# A nanobody against a Uma2 family endonuclease

The surface this nanobody covers consists of an N-terminal loop, a neighbouring stretch of strand and a tryptophan on a separate loop, with charged residues alongside. It belongs to the target, a Uma2 family endonuclease from Saccharopolyspora.

Target: MKPITWPDHLLTLTEYAALPEDRSRHYELQEGVLTGAPRPGTWHQRVAYSMAFELEDVLPDEWEPICGMEVVVEERWPPTVRVPDVAIVPTRLIDQDMQMLSASDLLGVVEVSVPGSRTLDTVTKCSEYATAGIPLYWQVDPEPSVTLTDYRLAGDVYRIAWRGGGRFTSTESVRMCLDLELLGHRRSGGVP

Starting nanobody: QVQLQESGGGLVQPGGSLRLSCAASGSVGRFIAMGWYRQTPGNQRELVATIAGNGSTYYADSLKGRFTISRENAENTVYLQMNSLKPEDTAIYYCKYVGYDADGEPEVYWGQGTQVTVSS

Modelled complex:
């Protein structure tokens, strides 16, 4: 499978959805602009799956975490599509076997940073998710040690409810407690 | 870095015409599209028209063929020809440039805005 040629025009959602699969790149759409990064490695995927596992344990039955799904953040042309590491999705939509999710349906998203991420990209995604009305956005930064920023929607912007390392406790919307240093390690068989 | 220089705004009577221009200069990366947005007080910027590197154009539905976007390739300049102007077209018009930087990441630049006023 050949890498895609970078477009010389802004894409529609239909054009984005019709792109051929690319084993070497993880594609998103930012206001019609195709963007891509190398697919995340195994450590990044472990952190993302650990977050999803912890969320599944505590979420009410009507919500489920799902990894690596396209989320339409802005449907109006020129569209924005993001692929958060975890999306918290209504169970009824998972039962429908959706190919893309709508940001307006989500309870929250989790992003795990990759090496070389630019600060502007983080600010952009924070603004995009807030404008789309997603109530909860957790940004996990793995270096130099694992930290999490807990963004909560207040009007049309996010406020930081918590930022730090070590032990994270959430008491609003999603009730959980995490030891952030454990997210990057192999999970012990069933021991919380 | 890309700088955008807008011109052509002003005061015009209903039914009149204006031609806006936007020139891009500086360290221009790989071009994708340029276009125009407009904004009235208390509202978000709304898309007016775009023209892409492949020459394709897009217009907001509300314009109904009254506006034409064009591009002068040799000068990295886009124009918005605005005909049959109505009072509801009164706004600040902003030029937008979209491209990729050397690392393949999107880069977006905005002009300072030019006022268009349509009044009798």
């Amino acid at each position: 499978m050949k890498p895609i040629t970078w477009p010389d025009h802004l894409l529609t959602l239909t054009e984005y959805a019709a792109l051929p699969e690319d084993r070497s790149r993880h594609y998103e759409l930012q206001e019609g602009v195709l963007t891509g990064a190398p697919r995340p490695g195994t450590w990044h995927q472990r952190v993302a799956y650990s977050m999803a596992f912890e969320l599944e344990d505590v979420l009410p039955d009507e919500w489920e975490p799902i990894c690596g799904m396209e989320v339409v953040v802005e449907e109006r042309w020129p569209p924005t599509v993001r692929v958060p590491d975890v999306a918290i999705v209504p169970t009824r939509l998972i039962d429908q076997d959706m190919q893309m999710l709508s940001a307006s349906d989500l309870l929250g998203v989790v992003e795990v940073s990759v090496p070389g991420s630019r600060t502007l990209d983080t600010v952009t995604k924070c603004s995009e998710y807030a404008t789309a009305g997603i109530p909860l956005y957790w940004q996990v930064d793995p270096e130099p040690s694992v930290t999490l920023t807990d963004y909560r929607l207040a009007g049309d912007v996010y406020r930081i409810a918590w930022r730090g390392g070590g032990r994270f406790t959430s008491t609003e919307s999603v009730r959980m407690c995490l030891d952030l240093e454990l997210l990057g390690h192999r999970r012990s068989g069933g021991v919380p | 870095q890309v700088q955008l220089q807008e011109s052509g705004g002003g005061l015009v009577q209903p039914g009149g015409s204006l031609r806006l221009s936007c020139a891009a200069s500086g360290s221009v990366g790989r071009f994708i599209a340029m276009g125009w947005y407009r904004q009235t007080p208390g509202n978000q910027r709304e898309l007016v028209a775009t023209i892409a590197g492949n020459g394709s154009t897009y217009y907001a539905d509300s314009l109904k063929g009254r506006f034409t976007i064009s591009r002068e390739n040799a000068e990295n300049t886009v124009y918005l020809q605005m005909n049959s102007l109505k009072p509801e077209d009164t706004a600040i018009y902003y030029c937008k440039y979209v491209g990729y930087d050397a690392d393949g990441e999107p880069e977006v630049y905005w002009g300072q805005g030019t006022q268009v006023t349509v009044s009798s």

All structures and binding changes here come from computer prediction, not laboratory measurement. Numbering runs sequentially along each chain, without an antibody scheme. Each round edits the parent, the best binder so far. Target residues are marked as such; all others are the binder's, mostly in its binding loops, CDR1 to CDR3.

## Across the binding loops

Round 1. What happens when p.Ile32Lys, p.Tyr58Phe, p.Lys96Arg and p.Tyr100Ile alter all three loops?

Result: Predicted binding is much weaker, and no reliable placement emerges. In the parent, Ile32 touches target His9, Leu10 and Val33, while Tyr100 lies against target Trp6, Val33 and Leu34. Adding charge and removing a ring may both disrupt this largely nonpolar patch.

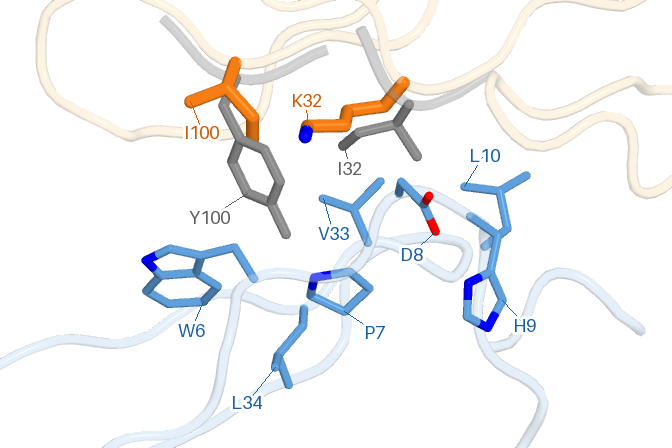
p.Ile32Lys and p.Tyr100Ile overlaid on the parent's pose near target Trp6 and Val33, with old side chains gray, new ones orange and target residues blue. These views use one predicted model apiece and draw its polar contacts as dashes; some don't hold up in repeat predictions, and the text doesn't count them.

Round 2. How do p.Arg30Asp, p.Tyr58His, p.Tyr100Phe and p.Glu105Asp fare?

Result: The set is predicted to be damaging. The binder shifts, position 30 leaves target Trp6, and Phe100 keeps that tryptophan but loses target Val33 and the hydrogen bond to target Leu34's backbone. New salt bridges from Asp105 to target Lys2 and Arg25 apparently cannot compensate.

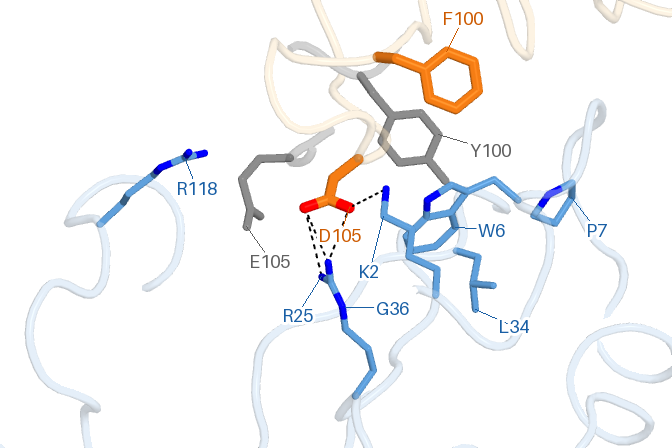
p.Tyr100Phe and p.Glu105Asp with target Lys2, Trp6, Arg25, Leu34 and Arg118.

Round 3. What about p.Ala52Glu, p.Gly53Ser and p.Asn54Asp in CDR2, with p.Ala102Arg in CDR3?

Result: Predicted binding is weaker. In a shifted pose, Glu52 hydrogen-bonds to target Leu10's backbone, but Asp54 loses hold of target Asp8 and His9, and Arg102 finds no steady partner. Added negative charge near the target's aspartate may be unfavorable.

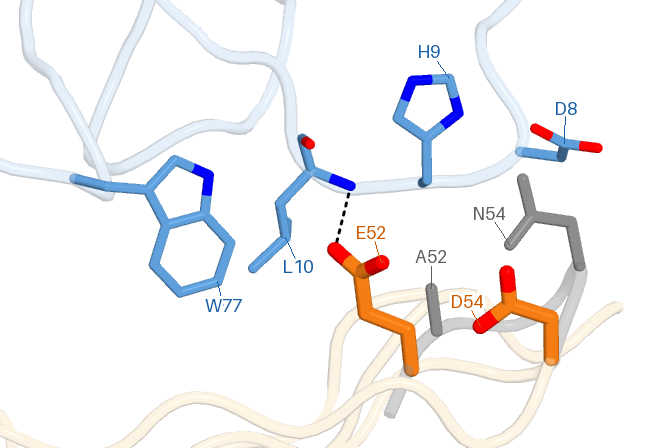
p.Ala52Glu and p.Asn54Asp with target Asp8, His9 and Leu10.

Round 4. What does p.Lys96His do in CDR3?

Result: It is predicted to be damaging. The salt bridge to target Glu31 disappears, along with some packing elsewhere. Histidine, shorter and mostly neutral, probably cannot replace lysine's reach and charge.

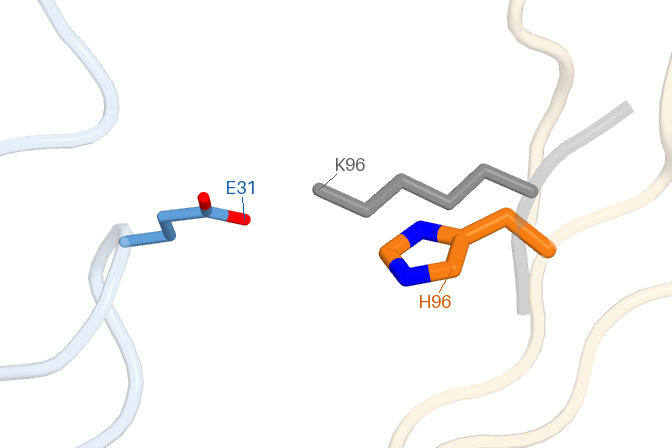
p.Lys96His with target Glu31.

## Around the target's N-terminal loop

Round 5. How does p.Asn54Arg affect CDR2?

Result: Predicted binding is weaker. Arginine still bonds to target His9 but loses the packing and backbone-to-backbone hydrogen bond with target Asp8. Compact asparagine may help the two backbones meet.

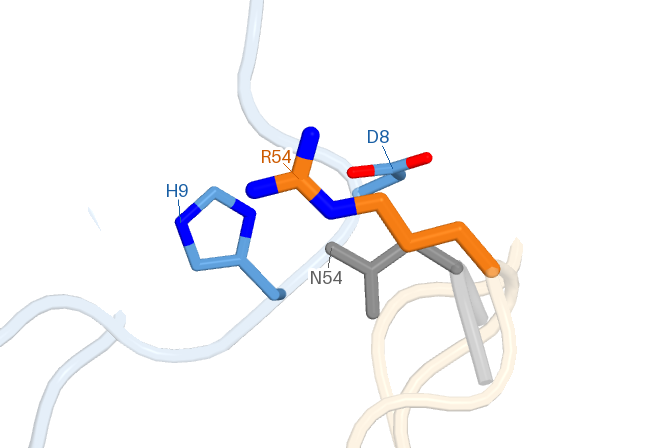
p.Asn54Arg with target Asp8 and His9.

Round 6. What follows from p.Thr50Val, p.Ala52Asn and p.Gly53Ser in CDR2, plus p.Glu105Tyr in CDR3?

Result: Predicted binding is stronger, and this becomes the parent. Val50 stays against target Trp77, Asn52 adds a hydrogen bond to target Leu10's backbone, and Ser53 rests on target Asp8, although Asn54 releases target His9. Tyr105 has no steady contact here, giving up a salt bridge to target Arg118 but also removing a negative charge near target Asp121. No single edit can take the credit.

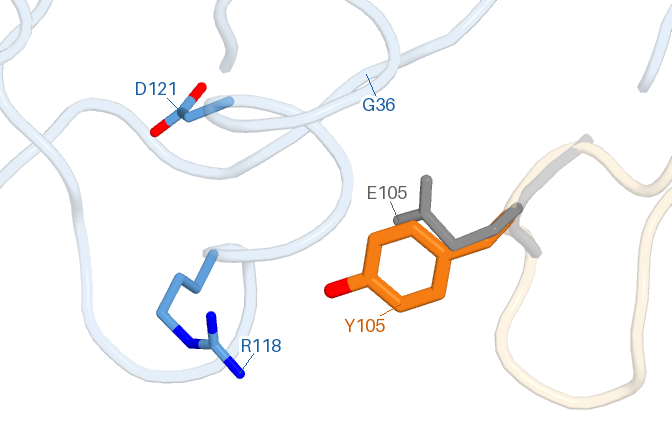
p.Glu105Tyr with target Arg118 and Asp121.

Round 7. Where do p.Arg30Tyr, p.Val50Tyr, p.Asn54Lys and p.Lys96Arg lead?

Result: They are predicted to be very damaging. Lys54 and Arg96 form salt bridges with target Asp8 and Glu31 respectively, and Tyr50 reaches target Leu10. Yet position 30 loses target Trp6, and positions 52 and 54 lose their bonds to the target backbone. Charge pairing seems a poor substitute for close fit.

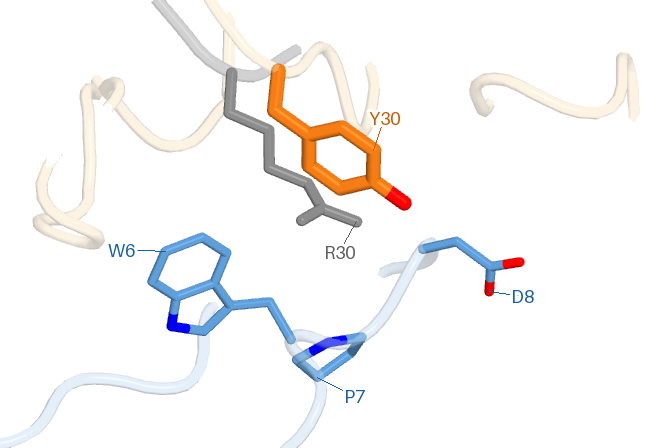
p.Arg30Tyr with target Trp6, Pro7 and Asp8.

Round 8. What does p.Ile32Leu do in CDR1?

Result: It is predicted to be advantageous and is carried forward. Leucine keeps target His9, Leu10 and Val33 and also reaches target Asp8, where Ser53 trades packing for a hydrogen bond to the backbone. Branching farther from the main chain probably lets the same nonpolar bulk fit better.

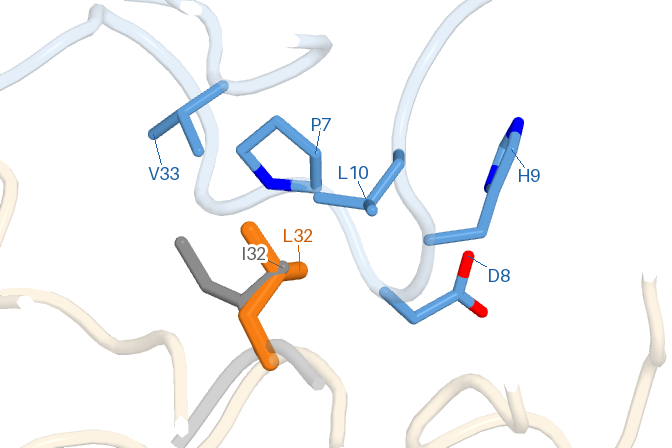
p.Ile32Leu with target Asp8, His9, Leu10 and Val33.

Round 9. And p.Ser56Glu in CDR2?

Result: Predicted binding is weaker. Both side chains only graze target His9, so the contacts do not explain the loss.

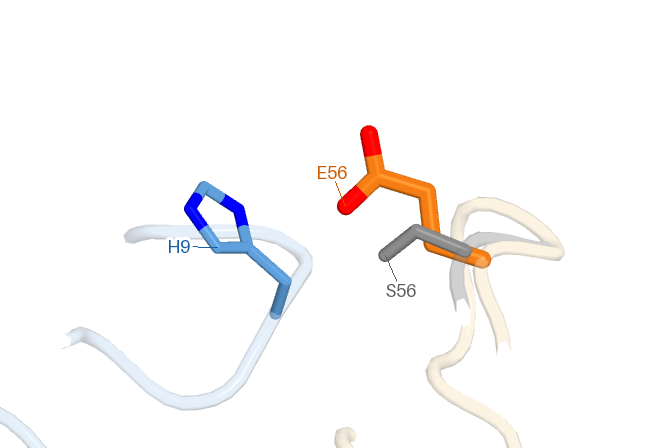
p.Ser56Glu with target His9.

Round 10. How do p.Leu32Asp, p.Ala33Leu, p.Tyr58Phe and p.Val98Leu fare together?

Result: Predicted binding is far weaker, leaving the binder's placement uncertain. In the parent, positions 32, 33 and 98 lie around target Leu10, where charge or extra bulk may fit poorly. Phe58 also appears in round 1, but its effect is never isolated.

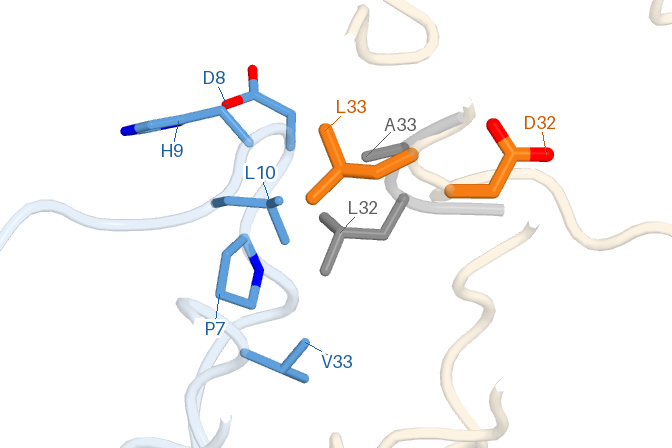
p.Leu32Asp and p.Ala33Leu overlaid on the parent's pose near target Leu10 and Val33.

Round 11. What comes of p.Asn52Thr in CDR2?

Result: The edit is predicted to be severely damaging. Threonine still touches target His9, but the hydrogen bond to target Leu10's backbone is gone. Its shorter side chain probably cannot span the gap.

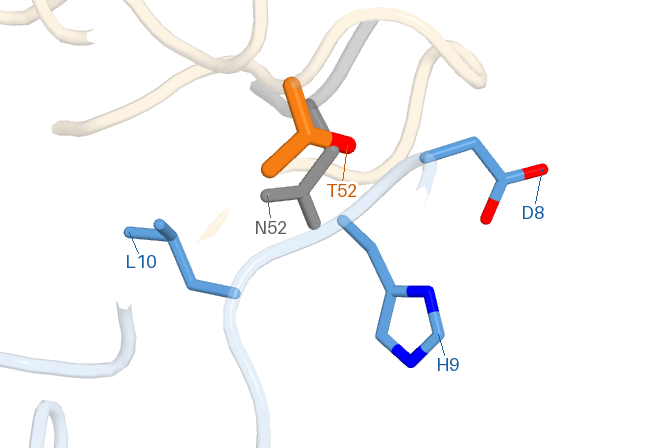
p.Asn52Thr with target His9 and Leu10.

Round 12. How about p.Leu32Thr in CDR1?

Result: Predicted binding is weaker. Threonine gains a hydrogen bond to target Pro7's backbone but no longer covers target Leu10 and Val33. Although Val98 picks up both, nonpolar packing from position 32 appears worth more than the new bond.

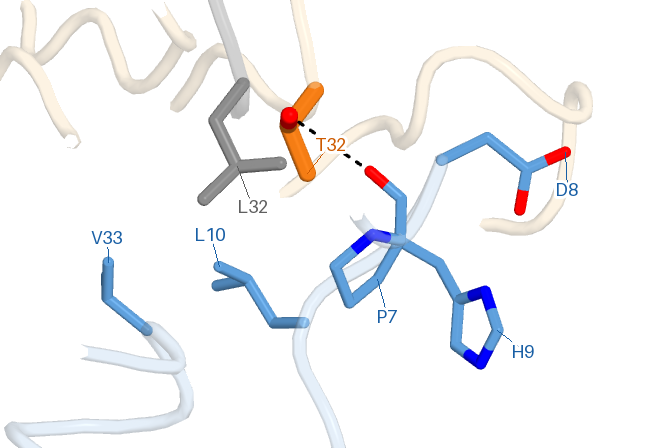
p.Leu32Thr with target Pro7, Leu10 and Val33.

## The target's loops and neighbouring strand

Round 13. What happens with p.Arg30Gly, p.Asn52Asp, p.Lys96Asp and p.Pro106Gln?

Result: Predicted binding is much weaker. The binder adopts a different pose: position 106 leaves target Gln30, Val33 and Thr35 for a site around target Val58 and Cys177. Reversing the charge that faces target Glu31 plausibly helps unseat it.

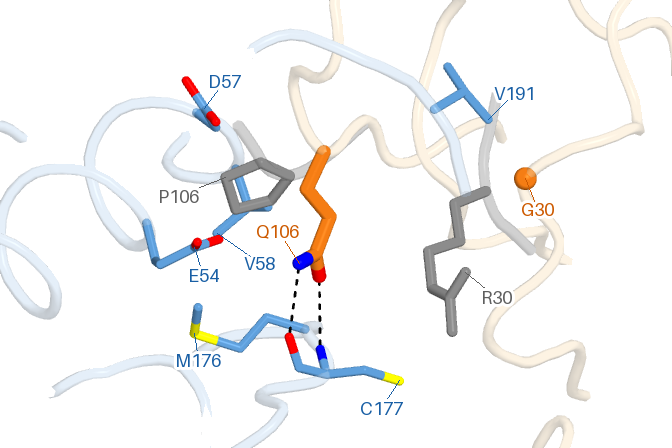
p.Pro106Gln and p.Arg30Gly with target Asp57, Val58, Met176 and Cys177, the parent overlaid on the new pose.

Round 14. What do p.Arg30Tyr, p.Asn52Met, p.Tyr58Leu and p.Pro106Leu bring?

Result: The combination is predicted to be highly damaging. Both leucines keep their predecessors' partners, but Tyr30 loses target Trp6. Met52 nestles against target His9, Leu10 and Trp77 without bonding to the backbone. As in round 11, that missing bond may matter.

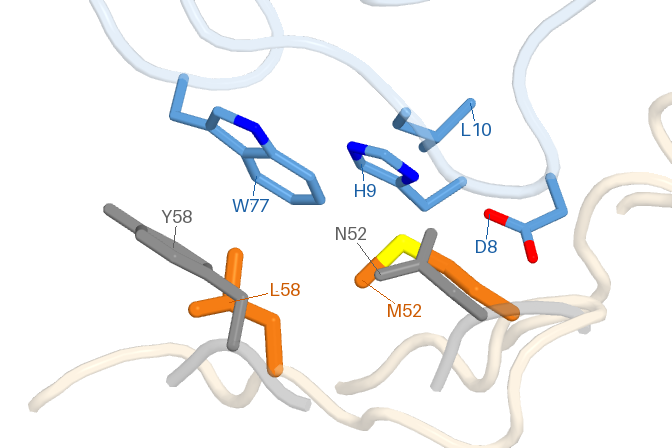
p.Asn52Met and p.Tyr58Leu with target His9, Leu10 and Trp77.

Round 15. What does p.Asn54His do in CDR2?

Result: Predicted binding is far weaker. Histidine touches target Asp8 but loses asparagine's hydrogen bonds to it, including the link between backbones. With round 5, this suggests that position 54 needs precise bonding geometry.

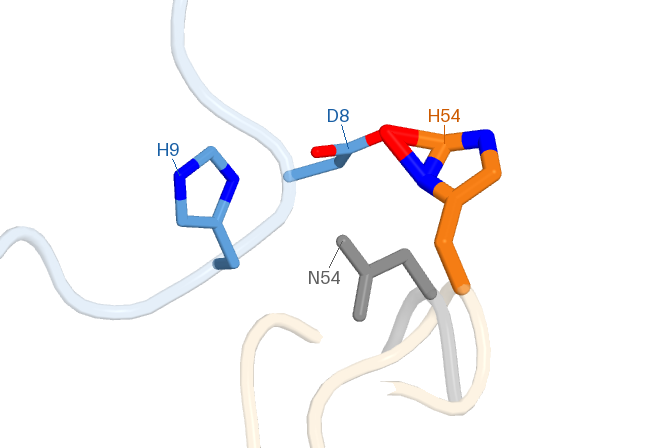
p.Asn54His with target Asp8 and His9.

Round 16. How does p.Tyr58Asn fare alongside CDR3's p.Asp101His, p.Gly104Lys and p.Tyr105Ser?

Result: Together they are predicted to be very damaging. Position 101 loses its salt bridge to target Arg118, and Ser105 lacks the contacts with target Arg118 and Asp121 that tyrosine makes in this parent. Asn58 keeps target Trp77, while Lys104 meets target Trp6 as Arg30 leaves it. Releasing the target's arginine may contribute to the loss.

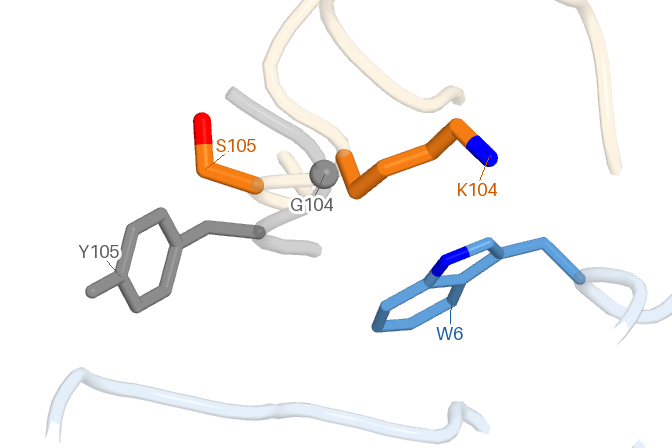
p.Tyr105Ser and p.Gly104Lys with target Trp6, the parent overlaid on the new pose.

Round 17. What follows from p.Arg30Ser, p.Leu32Ile, p.Asn52Glu and p.Asn54Ser?

Result: Predicted binding is much weaker. The binder shifts, neither new serine holds a contact, and Ile32 retains only target His9. Glu52 bonds to target Leu10's backbone, as in round 3, so that bond alone seems insufficient.

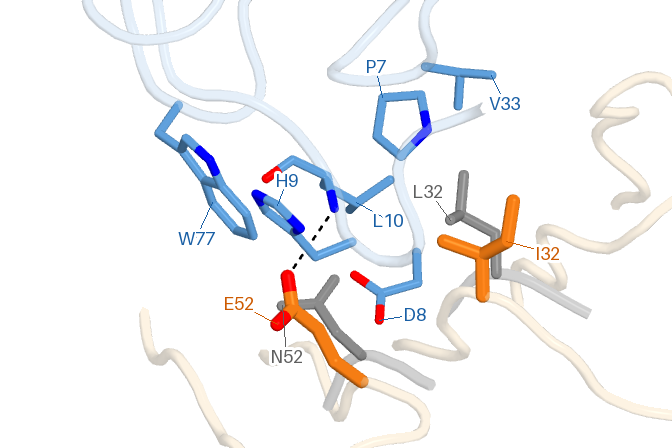
p.Leu32Ile and p.Asn52Glu with target Asp8, His9, Leu10 and Val33.

## The whole interface

The best design comes from round 8 and carries p.Ile32Leu, p.Thr50Val, p.Ala52Asn, p.Gly53Ser and p.Glu105Tyr. Its interface is modelled with confidence, and its predicted binding is much stronger than the starting nanobody's.

Final nanobody: QVQLQESGGGLVQPGGSLRLSCAASGSVGRFLAMGWYRQTPGNQRELVAVINSNGSTYYADSLKGRFTISRENAENTVYLQMNSLKPEDTAIYYCKYVGYDADGYPEVYWGQGTQVTVSS

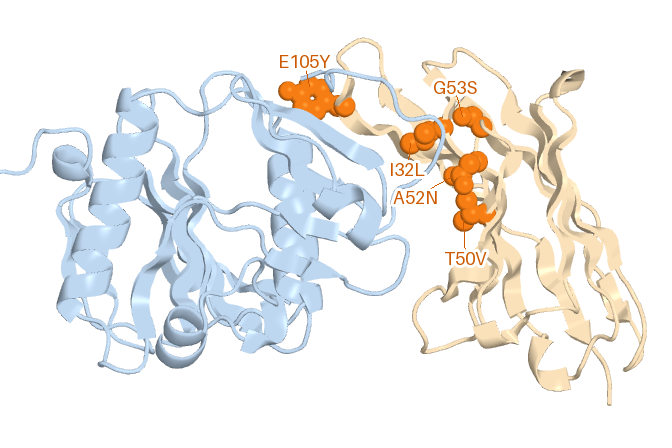
The final complex, with the target pale blue, the binder pale orange and side chains that differ from the start as orange spheres.

What does this target want? The predictions favor a CDR2 that hydrogen-bonds to the backbone of the target's N-terminal loop, with Asn52 at target Leu10 and Asn54 at target Asp8. They also favor nonpolar leucine at 32, over target Leu10 and Val33, and positively charged Lys96 opposite target Glu31. Single edits support each of these choices.

Other preferences rest on modelled contacts and grouped edits: Arg30 and aromatic Tyr100 against target Trp6, Pro106 on the strand, Val50, Tyr58 and framework Leu47 around target Trp77, and acidic Asp101 with Tyr105 at target Arg118.

The predictions argue against polar or charged residues at 32, bulky replacements at 54, glutamate at 56, losing the positive charge at 96, and giving up bonds to the target backbone for extra packing or salt bridges.